Q: What is the target, and where is its binding site?

A: It is a DUF1990 domain-containing protein from Actinomycetota, possibly just one domain. The site is mostly helical, with arginines surrounding a hydrophobic patch.

Q: We begin with these sequences.

Target: MMHAVESEERTDAPRPVVETSVEGGRRLASAYWREVERTTRGLVRVRHAPEGPALRALGTSLIKFGPPHIQAAEHRVSCRYPIEGGLLARRPGGSITFAQDGSVLISSISGFHPRLATLPVLYAHVQARIHAVVSRRYFARLVREGAT

Starting minibinder, 73 residues: QLKLTPVSRFFFNFFKNFFLSIYEAAGGPKISKTIKKMMVFTYIVYEDDDVDDLDDDDDEDDDLLLQRFLRAR

This is the structural model for those sequences.
């Protein structure tokens, strides 16, 4: 029996890479979605819509997200997308969150319910590895672009 | 830093053997762009911890990474 998936990646940046504002939160998320497409070499595309982004591959929506919830405070900004469905989701629930806390960058999946019948053992390992690799490249790009 | 653990090595070898079989059955360099991208993505996920992104997602970058995939263990 598989419980909810949790996966978190962090890195220290030399300085904040976005403003602690709603627009800064949107920029954190946009950079991640572009990195998903880049790292997967276009196998996964992100369809953007007012109801939220969707990860699409092989003619189907793998994960559907709801609209972002952005919180901005003096030293922290976050952008959270609730997970609402898709082929790889057993049911709605959980979220993916991108945050900058001071100069710490965070990419976090919490409470995701994967569809057990498709890829139970393979999915748990492969999903965590993919999230880590995409997040590490996303952080590196944010830091590089922020330095210029 | 994403080091290749024994579990990750097992999955890399599983995927590599699967895609290599398709690559050889399709006549090597004539494989579809989709299969090439899957092989490159597998390499990025499992072997390419220190890749400097070439920034542009063009076919030359994929050809370089495909050659690295074919040589990886």
């Amino acid at each position: 029996m598989m419980h909810a998936v949790e996966s978190e990646e962090r890195t220290d940046a030399p300085r904040p890479v976005v403003e602690t504002s709603v627009e800064g939160g949107r920029r954190l998320a946009s950079a991640y979605w572009r990195e998903v497409e880049r790292t997967t070499r276009g196998l996964v595309r992100v369809r953007h819509a007012p109801e939220g982004p969707a990860l699409r591959a092989l003619g189907t929506s793998l994960i559907k997200f709801g609209p972002p919830h952005i919180q901005a405070a003096e030293h922290r900004v976050s952008c959270r997308y609730p997970i609402e469905g898709g082929l790889l989701a057993r049911r709605p629930g959980g979220s993916i969150t991108f945050a900058q806390d001071g100069s710490v960058l965070i990419s976090s999946i919490s409470g995701f319910h994967p569809r057990l019948a498709t890829l139970p053992v393979l999915y748990a390992h492969v999903q965590a590895r993919i999230h880590a690799v995409v997040s590490r490249r996303y952080f590196a790009r944010l830091v590089r672009e922020g330095a210029t | 830093q994403l080091k290749l653990t024994p579990v990750s090595r097992f999955f890399f070898n599983f995927f590599k053997n699967f895609f290599l079989s398709i690559y050889e059955a399709a006549g090597g360099p004539k494989i579809s762009k989709t299969i090439k991208k899957m092989m490159v993505f597998t390499y990025i996920v499992y072997e390419d911890d220190d890749v400097d992104d070439l920034d542009d997602d063009d076919d030359e970058d994929d050809d370089l990474l495909l050659q690295r995939f074919l040589r990886a263990r």

How do they meet?

A: Binder F41 and V45 rest against target I130, while acidic binder residues pair with the arginines. All structures and outcomes here are computed, with none measured experimentally. Each variant mutates the parent sequence, the best binder so far.

Q: In which direction do Q1→P, L54→D and D56→P push binding?

A: Sharply downward, by prediction. No reliable pose emerges. These binder loop positions had little or no target contact, so lost contacts cannot explain it.

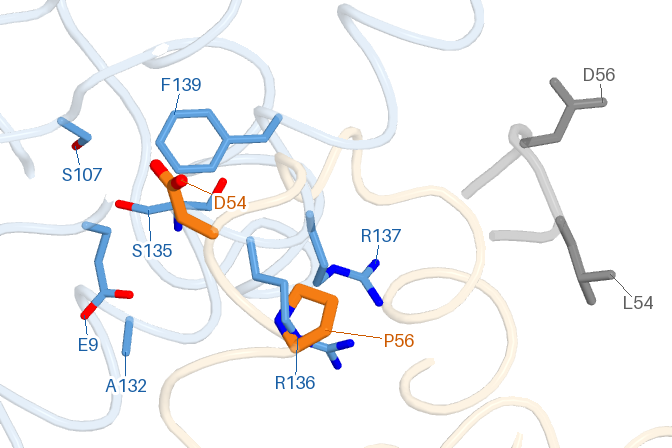
L54→D and D56→P overlaid on the parent pose with target R136 and R137, showing old side chains gray, new ones orange and target residues blue. These views use one predicted model apiece and draw its polar contacts as dashes; only those that persist from model to model count as bonds in the text.

Q: What is the expected outcome of L2→Y, L4→M and F41→Y?

A: Probably much diminished binding, with no dependable pose. Binder L2 lay against target A132, V133 and R136, and binder F41 against target T39, T40, L43 and I130. Tyrosine may be too bulky or polar for these spots.

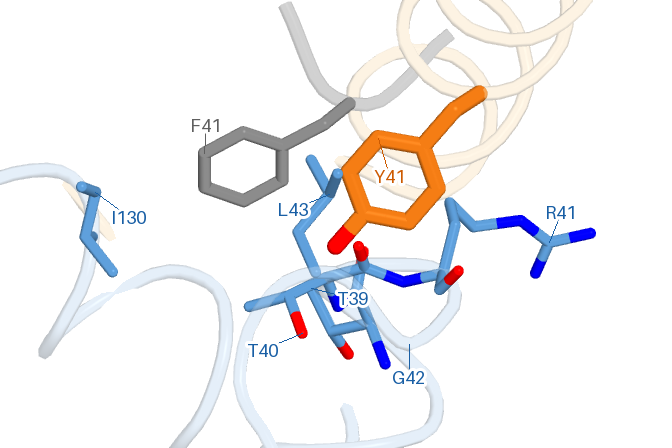
F41→Y overlaid on the parent pose with target T40, L43 and I130.

Q: How do S8→Y, K37→Q and D61→Q alter recognition?

A: Predicted recognition worsens greatly, leaving the pose uncertain. Binder K37 hydrogen-bonded to target R41's backbone and touched target L43. Shorter glutamine might not reach, though the other mutations could be responsible.

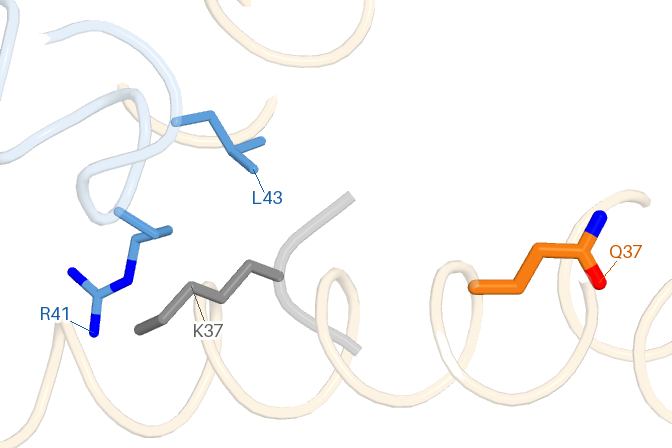
K37→Q overlaid on the parent pose with target R41 and L43.

Q: Does the variant with Y46→A, D49→E and D62→E outperform the parent sequence?

A: No, it is predicted to underperform, and the pose shifts. Alanine loses binder Y46's hydrogen bonds to target H125 and R129. The glutamates lose the salt bridges to target R136 and R41, suggesting that length matters alongside charge.

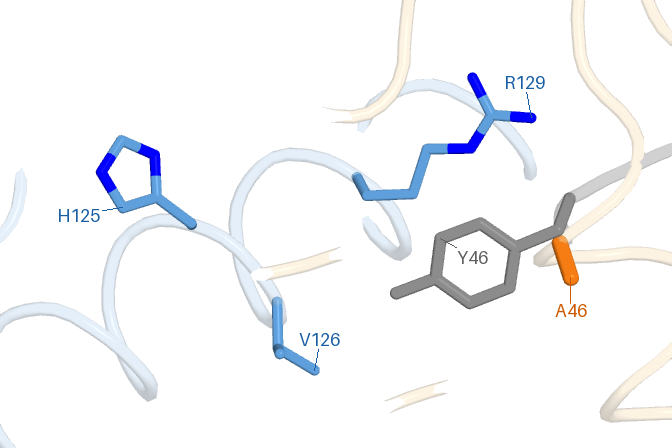
Y46→A with target H125, V126 and R129.

Q: Which way do V51→D, D62→L and L64→R move binding?

A: Downward in the model. Uncharged leucine cannot keep binder D62's salt bridge to target R41, and binder V40 and I44 also lose their hold on that arginine. Neither other new side chain makes steady contact.

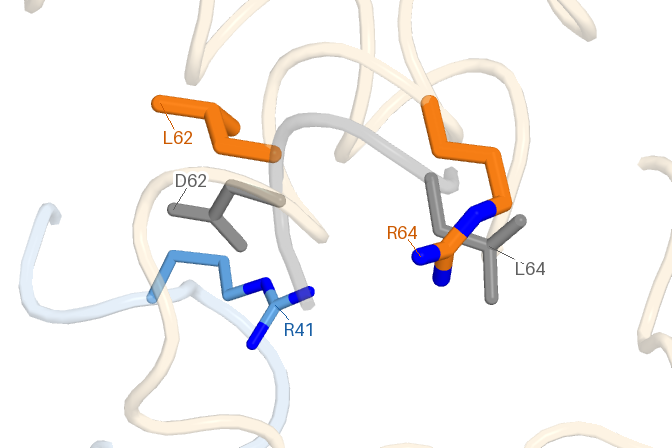
D62→L and L64→R with target R41.

Q: What should we expect from K3→D, I44→L and L65→E?

A: Probably far weaker binding, without a trustworthy pose. Binder K3 bonded to target R129 through backbone, and binder I44, in the second helix, nestled against target R41 and R137. Leucine's different branching may fit poorly, but it is not tested alone.

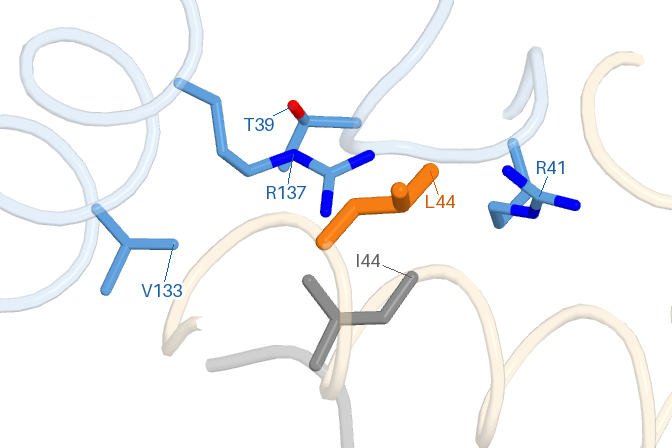
I44→L overlaid on the parent pose with target R41 and R137.

Q: What happens to recognition with Q1→N, L2→A and K37→E?

A: It deteriorates severely in the prediction, and no clear pose forms. Alanine would cover less of target A132 and V133, while glutamate cannot donate a hydrogen bond to target R41's backbone as lysine can.

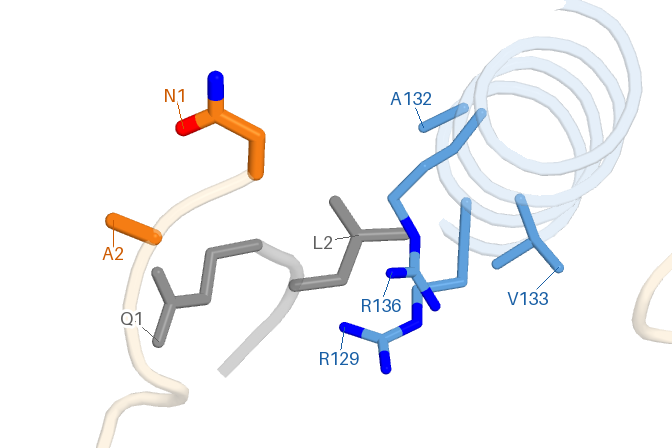
L2→A and Q1→N overlaid on the parent pose with target A132, V133 and R136.

Q: Do V7→T, V45→W and V51→K beat the parent sequence?

A: No, predicted binding falls far short, with the pose unresolved. Binder V45 sat against target R129 and I130, where tryptophan may not fit. Lysine also brings positive charge near target R137.

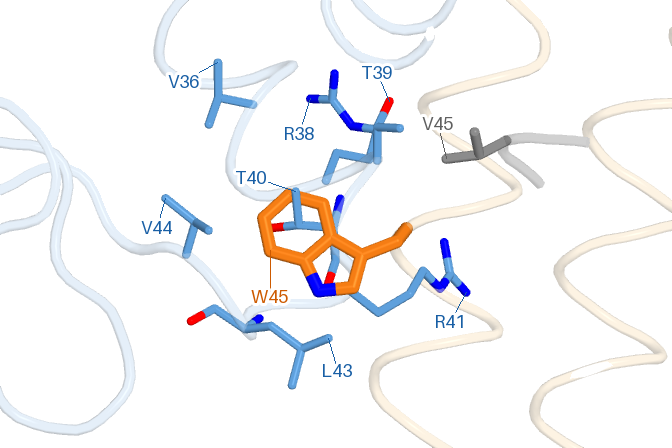
V45→W overlaid on the parent pose with target T39, T40 and L43.

Q: Where do V40→F, D55→N and D57→V take binding?

A: Steeply down, the model suggests, with no convincing pose. Binder D55 formed salt bridges with target R141 and R144. Removing loop charges plausibly weakens that attraction, and phenylalanine could crowd target R41.

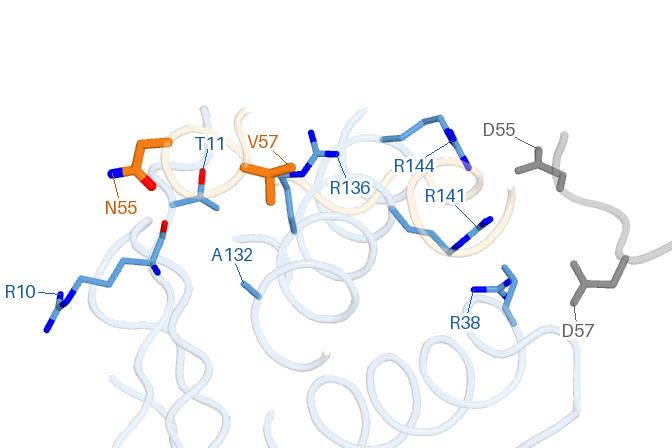
D57→V and D55→N overlaid on the parent pose with target R38, R141 and R144.

Q: What is the likely result of Q1→P, V7→L and F11→L?

A: Probably unchanged binding. In the binder's first helix, L7 reaches target L122 as well as H125, while L11 largely gives up phenylalanine's packing there. These effects may cancel. The parent sequence remains the starting design.

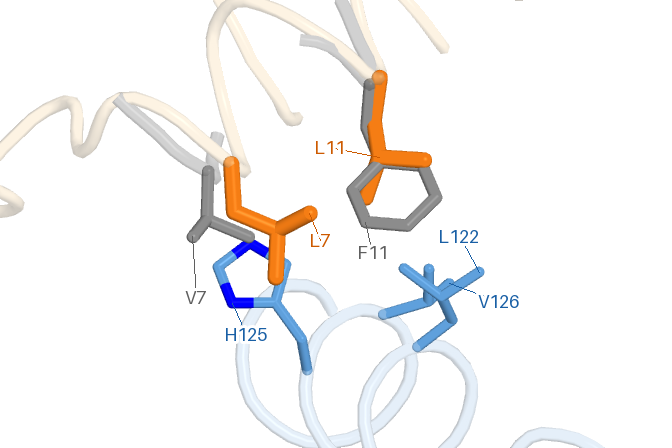
F11→L and V7→L with target L122, H125 and V126.

Q: How do S8→D, L54→D and D56→P affect recognition?

A: Predicted recognition improves greatly, and this becomes the parent sequence. Previously these positions hardly engaged the target. Now binder D8 forms a salt bridge with target R129, binder D54 forms one with target R141, and binder P56 lies against target R38 and R41. Nearby, binder D53 and D57 pair with target R41 and R45.

The same loop mutations fared badly alongside Q1→P, so their value seems to depend on context, perhaps on D8 securing the first helix.

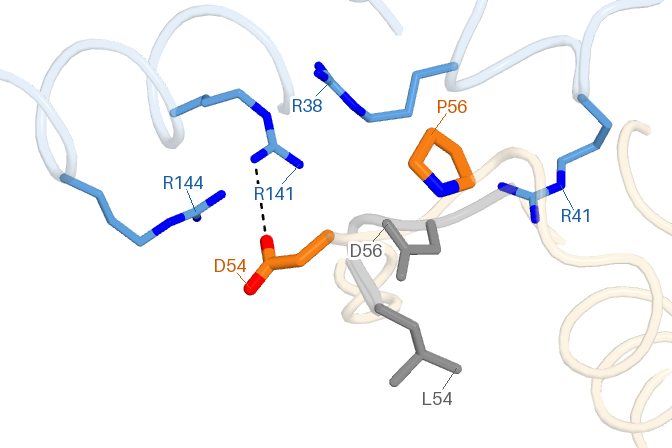
D56→P and L54→D with target R38, R41 and R141, the old binder overlaid on the new pose.

Q: Does a variant carrying F41→N, Y46→F and L65→M surpass this parent sequence?

A: No, it is predicted to do far worse and has no reliable pose. Small, polar asparagine would poorly replace binder F41's ring against target T39, T40 and I130. Binder Y46, beside target R129, loses only its hydroxyl.

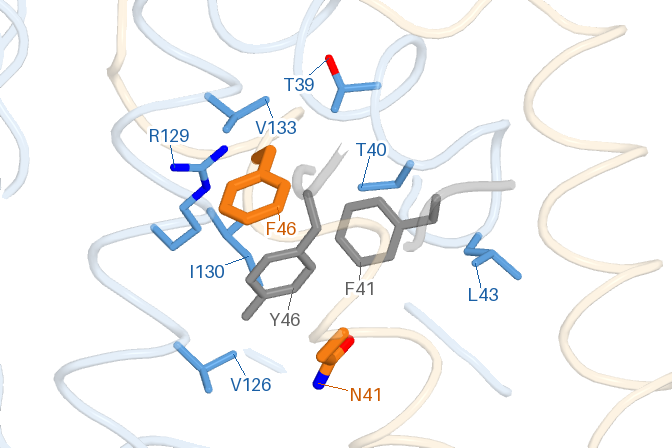
Y46→F and F41→N overlaid on the parent pose with target T40, R129 and I130.

Q: In which direction do L2→K, V45→Y and D62→E shift binding?

A: Far downward in the prediction, with no settled pose. Lysine puts positive charge beside target R136, tyrosine may crowd target I130, and glutamate may disturb the salt bridge to target R41.

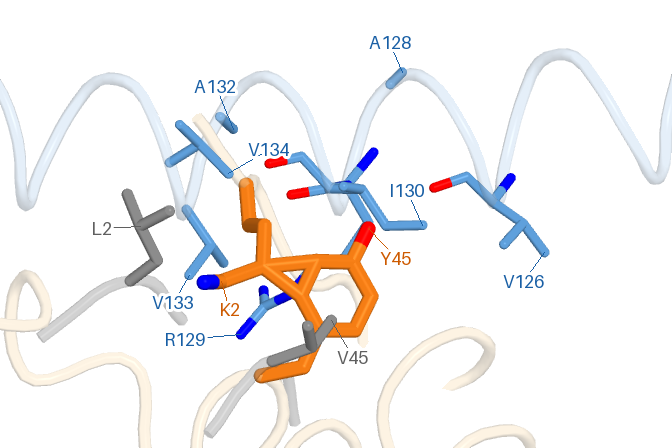
V45→Y and L2→K overlaid on the parent pose with target I130, A132 and V133.

Q: What outcome is expected for L2→F, F11→Y and F15→Y?

A: Probably much poorer binding. Binder F2 loses leucine's contacts with target A132, V133 and R136, merely grazing target R129. Both tyrosines touch target L122 but leave V126, perhaps because their hydroxyls suit that hydrophobic surface badly.

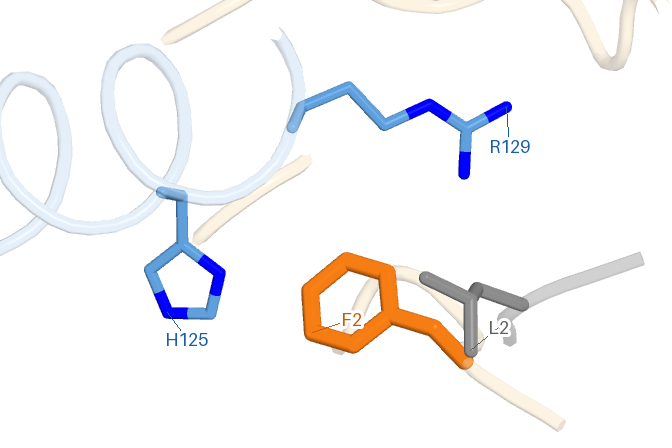
L2→F with target H125 and R129, the old binder overlaid on the new pose.

Q: How does recognition respond to D8→S, V51→F and D62→L?

A: It worsens greatly in the model. Serine hydrogen-bonds to target H125 but loses the salt bridge to target R129, and leucine loses the one to target R41. Binder F51 keeps its backbone bond to target R137. Salt bridges gained elsewhere apparently do not compensate.

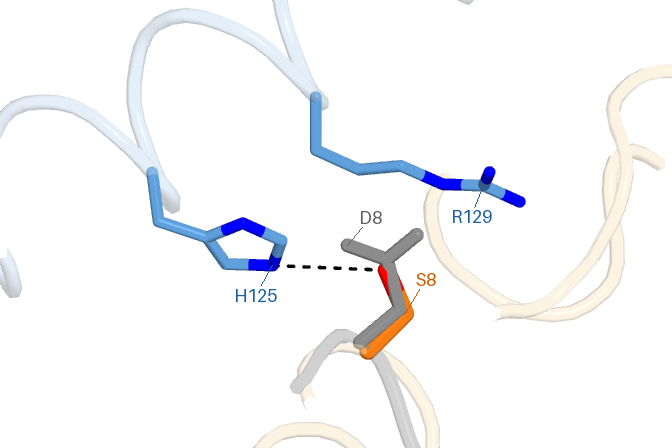
D8→S with target H125 and R129.

Q: Do F41→P, D49→S and V51→I improve on the parent sequence?

A: No, predicted binding is far poorer and the pose is indeterminate. Proline removes the ring facing target I130 and may distort the binder's second helix. Serine cannot keep binder D49's salt bridge to target R136.

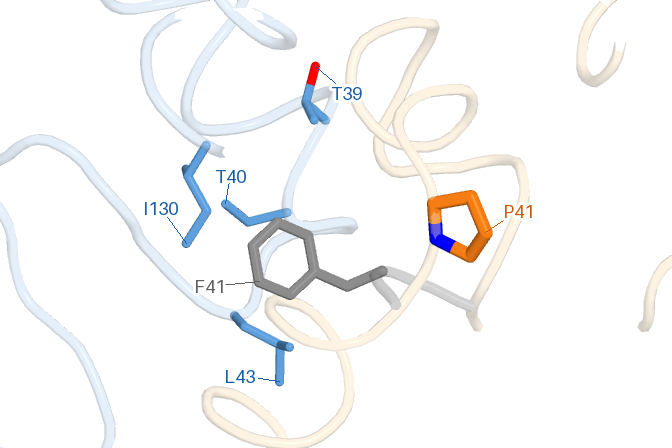
F41→P overlaid on the parent pose with target T39, T40 and I130.

Q: Which way do V7→L, A25→K and D61→V push binding?

A: Upward, by prediction, making this the parent sequence. The contacts do not explain why: binder L7 touches target H125 as valine did, binder K25 makes no steady contact, and binder V61 only brushes target R41, like the aspartate before it.

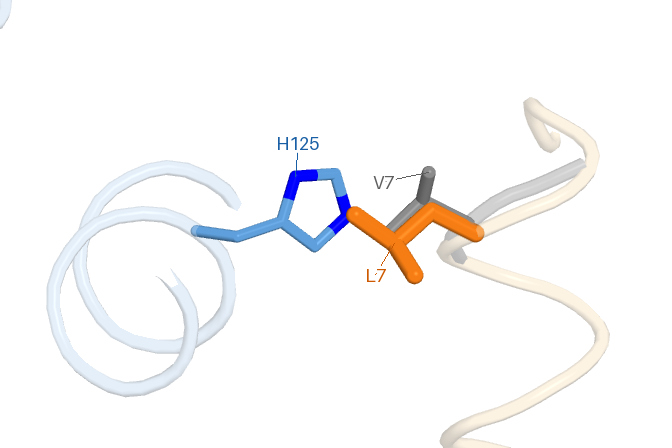
V7→L with target H125.

Q: Which design is best overall?

A: That last variant, carrying V7→L, S8→D, A25→K, L54→D, D56→P and D61→V. It has a confidently modelled interface and far better predicted binding than the start.

Final sequence: QLKLTPLDRFFFNFFKNFFLSIYEKAGGPKISKTIKKMMVFTYIVYEDDDVDDDDPDDDEVDDLLLQRFLRAR

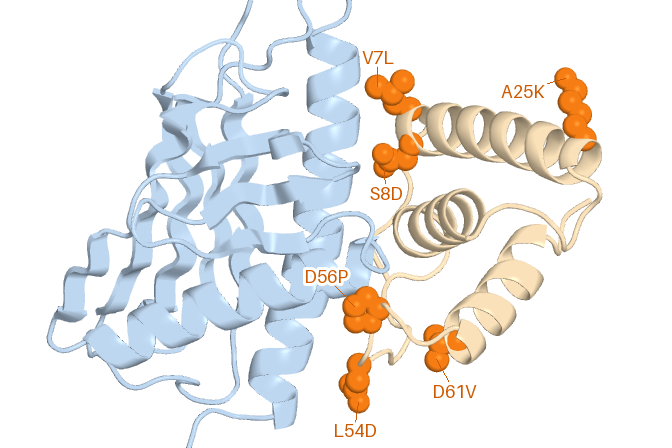
The final complex, target pale blue and binder pale orange, with side chains that differ from the start as orange spheres.

Q: What does this target want from a binder?

A: The predictions favor closely fitted hydrophobic side chains: binder L2 against target A132 and V133, binder L7 and F11 around target H125, and binder F41 and V45 against target I130. Binder K37 supplies a hydrogen bond to target R41's backbone.

Around these, they favor aspartates facing target arginines: binder D8 with R129, D49 with R136, D53 with R41 and R137, D54 with R141, D57 with R45, and D62 with R41. Binder P56 adds loop packing against target R38 and R41.

They disfavor replacing binder L2, K37 or F41, putting aromatics at binder position 45, and lengthening or neutralising binder D62. Because mutations always come in groups, each single-position preference remains an inference.